Biochemist: This site on the ribonuclease P protein component from a Chloroflexota bacterium mixes charged side chains, many of them arginines, with exposed hydrophobic ones. How does a 75-residue minibinder accommodate both?

The target is MPAFPTLRRRADFEAVVRSGSVSATRLLVLRARRTEGPTTRIGLATPASLGGAVERNRVRRRMRELVRARHGEMGAGWDLLMIMKPAAAAATYAELGAVLDSALARAGVLGE

The starting binder is MSAKEVLELGEKDAEDPEKEYYDPLLAAMVVIAGFEEEEEKVEDKFMKRYREEADNSEPSVETVFRILREIVEEQ

Structural biologist: It begins with its second helix against the hydrophobic residues and acidic side chains reaching for the basic ones. All structures and binding effects here are computed, not measured. Each design adds mutations to the parent, the best binder so far.

Biochemist: Take G to V at position 10, Y to V at 21 and V to E at 30. Favourable or unfavourable?

Structural biologist: Unfavourable, by prediction. In the parent, binder V30 rests on target P47, while G10 and Y21 graze target A48 and T46. The variant has no reliable placement, so I cannot trace the loss to a contact.

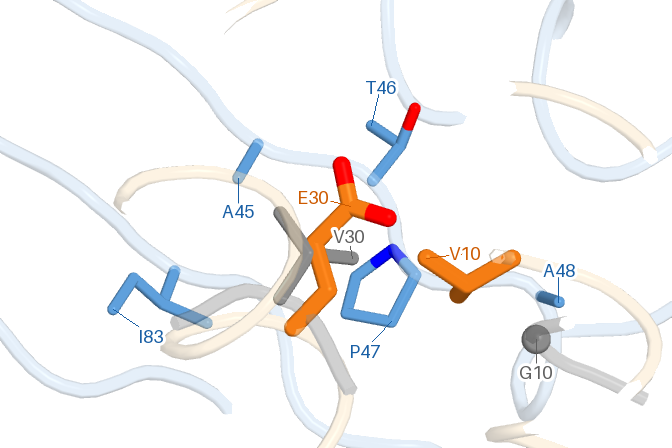
V to E at 30 and G to V at 10 near target P47 and A48, with old side chains gray, new ones orange and target residues blue. Throughout, dashed lines are the polar contacts of just the one model drawn; the text follows the consensus of the predictions, so the two can differ.

Biochemist: If I introduce D to L at position 13 and P to Y at 59, does binding go down?

Structural biologist: Yes, it is predicted to drop. Binder D13 touches target A48 and pairs with R56, while P59 skims target R10. Leucine cannot form that salt bridge, but the variant's position is uncertain, and either mutation could be responsible.

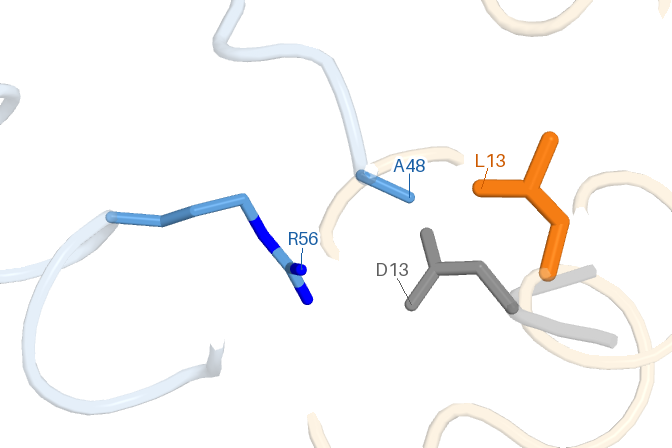
D to L at 13 near target A48 and R56, with the variant laid onto the parent's pose.

Biochemist: Do V to E at position 30 and E to S at 36 make a weaker binder?

Structural biologist: No, predicted binding is about unchanged, so the parent stays. Binder E30 keeps the contact with target P47 and adds A45, presumably through its methylenes. Neither residue at 36 holds a steady contact. Binder D13 loses its bridge to target R56, suggesting that pair is dispensable.

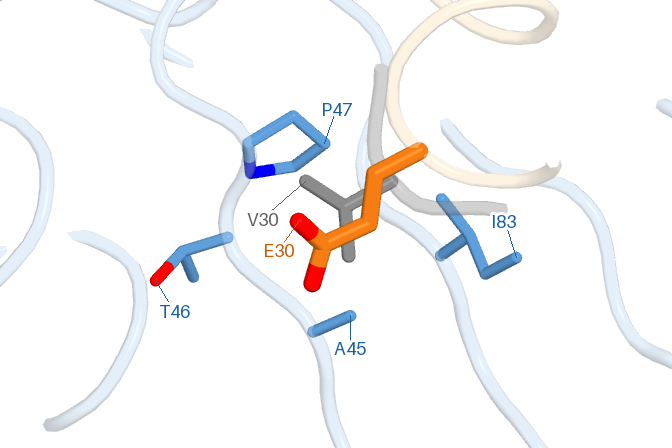
V to E at 30 beside target A45, T46, P47 and I83.

Biochemist: How does D to G at position 23 affect binding?

Structural biologist: It is predicted to be very favourable, and this becomes the parent. Binder D23 lay against target F13; the glycine only brushes target R10 and E14. The binder shifts, bringing its Y21 onto target F13 and L25 onto V17, though contacts with target R56 and I83 are lost. Removing a carboxylate from beside an aromatic ring, near the target's acidic E14, plausibly permits a better fit.

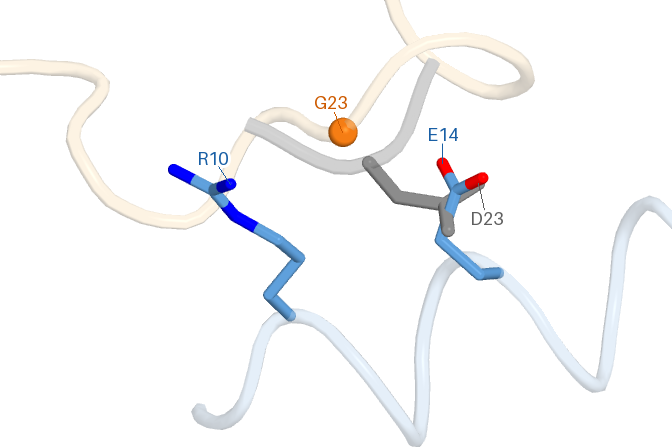
D to G at 23 near target R10 and E14, with the old binder laid onto the new pose.

Biochemist: With V to L at position 30 and G to Y at 34, does binding go down?

Structural biologist: Yes, sharply in the prediction. Binder L30 extends beyond target P47 to A45 and I83, and Y34 meets target P86, which glycine hardly reached. But binder E36 loses its hold on target P86 and A87. The added bulk may displace that loop.

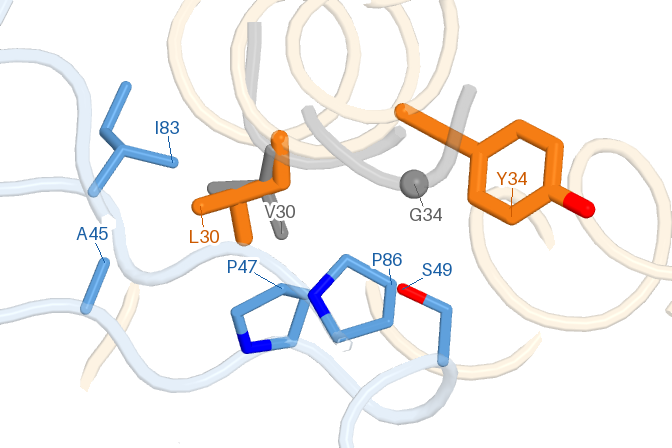
V to L at 30 and G to Y at 34 near target P47, I83 and P86.

Biochemist: Do L to A at position 26 and A to V at 27 weaken the binder?

Structural biologist: No, it is predicted to be stronger, and both carry forward. Binder L26 touched target F13 and L81; A26 instead makes a backbone hydrogen bond to target E14, as does binder G23. Binder Y22 gains target F13, and V30 gains I83. A smaller residue may let the helix settle closer, though V27 could contribute without any steady target contact.

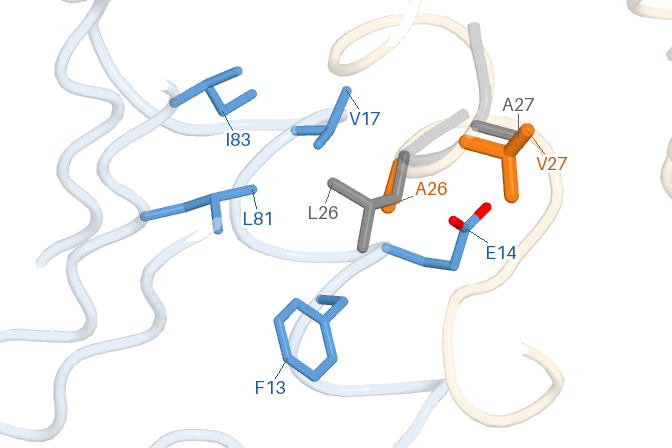
L to A at 26 and A to V at 27 near target F13, E14 and L81.

Biochemist: Are G to L at position 34 and Y to F at 50 favourable?

Structural biologist: The prediction is strongly unfavourable. Binder L34 fills out glycine's faint contacts with target S49 and P86, and the first helix rearranges around target A48 and S49. Position 50 loses its hydroxyl and a glancing contact with target E14. These contacts don't explain so large a loss.

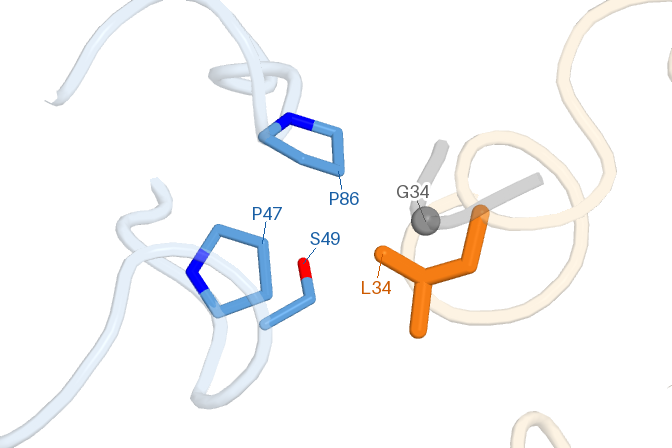
G to L at 34 beside target P47, S49 and P86.

Biochemist: If I introduce A to F at position 33, E to Y at 36 and Y to N at 50, does binding fall?

Structural biologist: Yes, the modelled drop is large. Binder F33 presses on target V29 and I83, where alanine made only light contact, and the binder shifts. Y36 gives up glutamate's hydrogen bonds with target K85 and A87, and N50 has no steady partner. Crowding, lost hydrogen bonds or losing binder Y50 could each contribute.

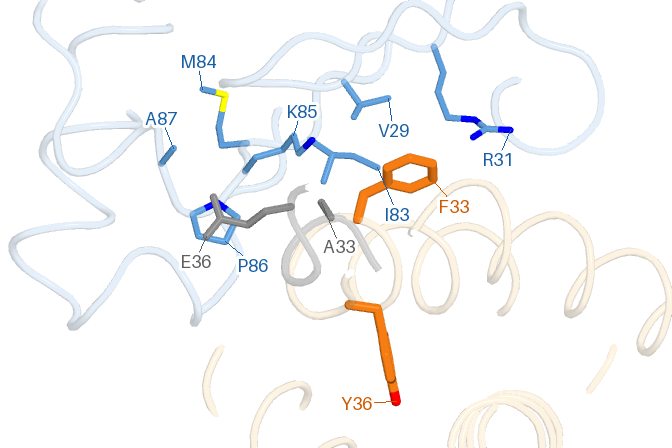
A to F at 33 and E to Y at 36 near target V29, I83, K85 and A87.

Biochemist: Do G to L at position 34, E to M at 39 and R to E at 51 give a weaker binder?

Structural biologist: No, a stronger one by prediction, and all three enter the parent. Binder L34 again covers target S49 and P86. M39 keeps glutamate's contact with target V29, a natural partner for a nonpolar chain, but drops K85. Binder R51 had no steady partner, whereas E51 forms a salt bridge with target R18. The credit cannot be divided, but leucine's presence here casts suspicion on Y to F at 50 in the earlier loss.

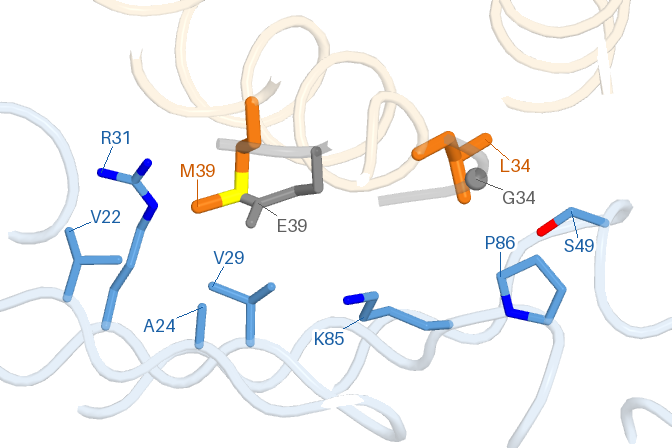
E to M at 39 and G to L at 34 near target V29, S49, K85 and P86.

Biochemist: What about L to S at position 34 alone?

Structural biologist: Unfavourable, as computed. Serine hydrogen-bonds to target S49 and still touches P86, but binder D16 and E20 lose their bridges to target R56 and R64. The new hydrogen bond apparently cannot replace leucine's nonpolar bulk.

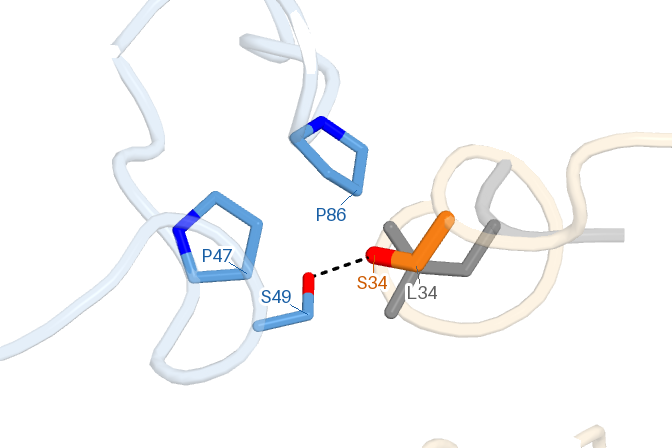
L to S at 34 beside target P47, S49 and P86.

Biochemist: With D to N at position 13, D to P at 16 and E to K at 58, does binding go down?

Structural biologist: Yes, it is expected to drop steeply. Binder N13 lacks aspartate's hydrogen bond to the target A48 backbone, while P16 and K58 forfeit salt bridges to target R56 and R10. The binder shifts, and its Y21 leaves target F13. Removing three acids facing a basic surface is a likely cause.

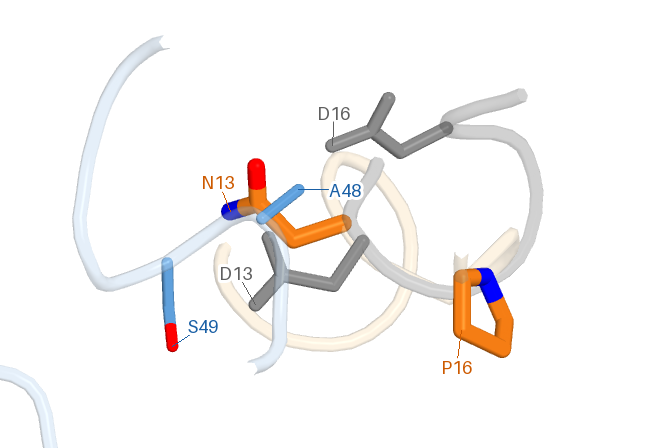
D to N at 13 and D to P at 16 with target A48 and S49, the old binder laid onto the new pose.

Biochemist: Do E to D at position 20, Y to K at 21 and A to P at 26 weaken it?

Structural biologist: Yes, it is much weaker in the model. The shorter binder D20 loses the bridge to target R64, and K21 abandons tyrosine's contacts with target F13 and A45; both merely skim target R10. Binder P26 still meets target F13, although proline may strain the helix.

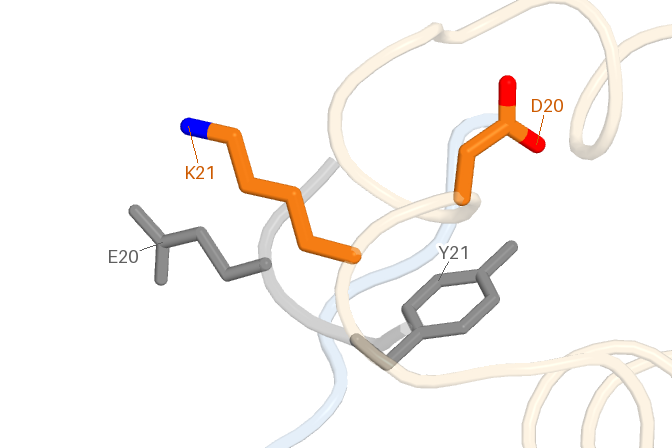
E to D at 20 and Y to K at 21, with the old binder laid onto the new pose and no target residue close enough to draw.

Biochemist: Are D to E at position 13, A to S at 26 and E to Q at 58 favourable or unfavourable?

Structural biologist: Predicted to be unfavourable. Binder E13 keeps aspartate's contacts and adds a hydrogen bond to the target S49 backbone. However, S26 largely loses target F13, and neutral Q58 loses the bridge to target R10. Those losses may outweigh the gain.

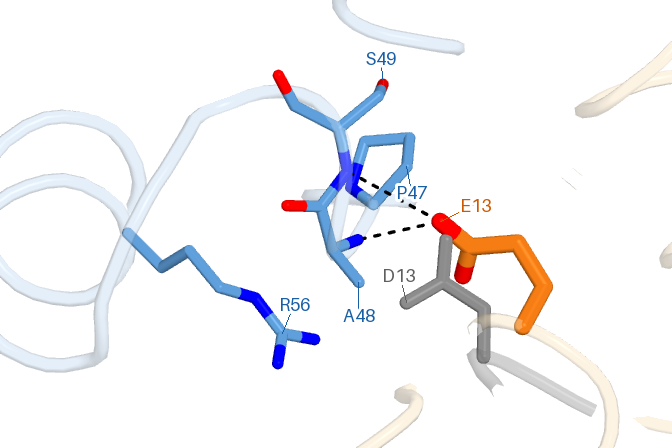
D to E at 13 near target P47, A48, S49 and R56.

Biochemist: If I introduce E to I at position 20, M to R at 29 and E to Q at 58, does binding drop?

Structural biologist: Yes, predicted binding falls a long way. The mutations remove the acids paired with target R64 and R10, and put a positive charge where methionine lay against target V17 and R31. Repulsion is plausible, but no dependable arrangement emerges to check it against.

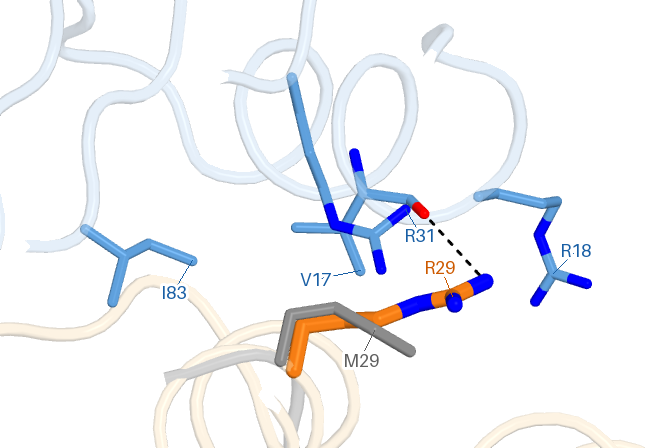
M to R at 29 near target V17, R18, R31 and I83.

Biochemist: Does L to T at position 34 make a weaker binder?

Structural biologist: Yes, weaker by prediction. Threonine keeps target P86 but trades S49 for P47, and binder D16 again loses target R56. As with serine, a short polar side chain seems to fill this spot less well than leucine.

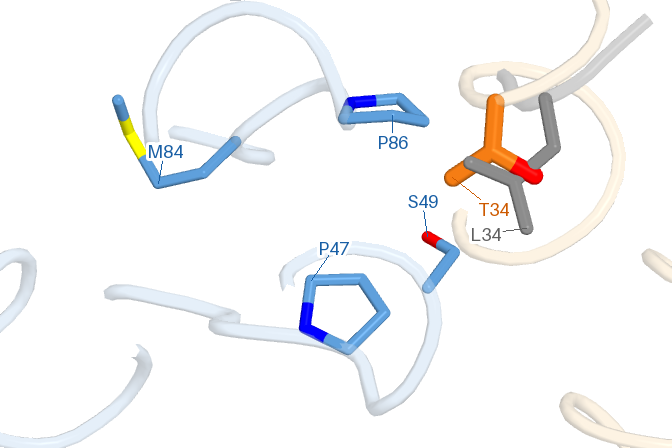
L to T at 34 beside target P47, S49 and P86.

Biochemist: And is E to R at position 43 favourable?

Structural biologist: It is computed to be unfavourable. A salt bridge with target R31 becomes a meeting of like charges, and binder M29 also loses contact with that arginine. Repulsion is the likely reason.

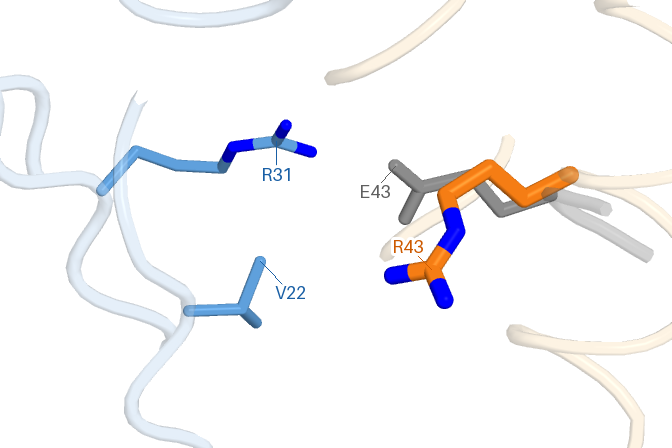
E to R at 43 near target V22 and R31.

Biochemist: Which design is best overall, and what does this target want?

Structural biologist: The best combines G23, A26, V27, L34, M39 and E51 in the binder. Its predicted binding is far better than at the start, and its interface is modelled with confidence.

Its sequence is MSAKEVLELGEKDAEDPEKEYYGPLAVAMVVIALFEEEMEKVEDKFMKRYEEEADNSEPSVETVFRILREIVEEQ

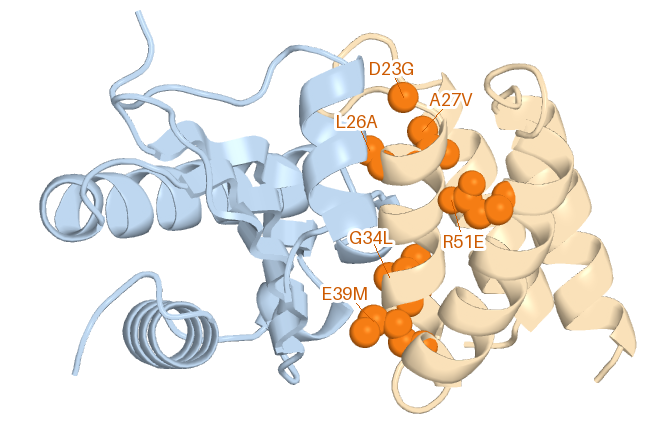
The whole final complex, with the target pale blue, the binder pale orange and side chains that differ from the start as orange spheres.

Structural biologist: The predictions favour a hydrophobic centre with little bulk at binder positions 23 and 26, where glycine and alanine accompany Y21 and Y22 lying on target F13. Binder L25 and M29 cover target V17, V30 meets P47 and I83, and M39 meets V29. At binder position 34, leucine is preferred to serine or threonine against target S49 and P86.

Around that centre they favour acids: binder D16, E20, E36, E43, E51 and E58 pair with target R56, R64, K85, R31, R18 and R10, respectively, while binder D13 hydrogen-bonds to the target A48 backbone. Of these acids, only E43 is tested alone.

They argue against aspartate at binder position 23 and arginine at 43. Less certainly, since these mutations come in groups, they discourage stripping other acids, adding aromatic bulk at 33 or 34, and replacing binder Y21 or Y50.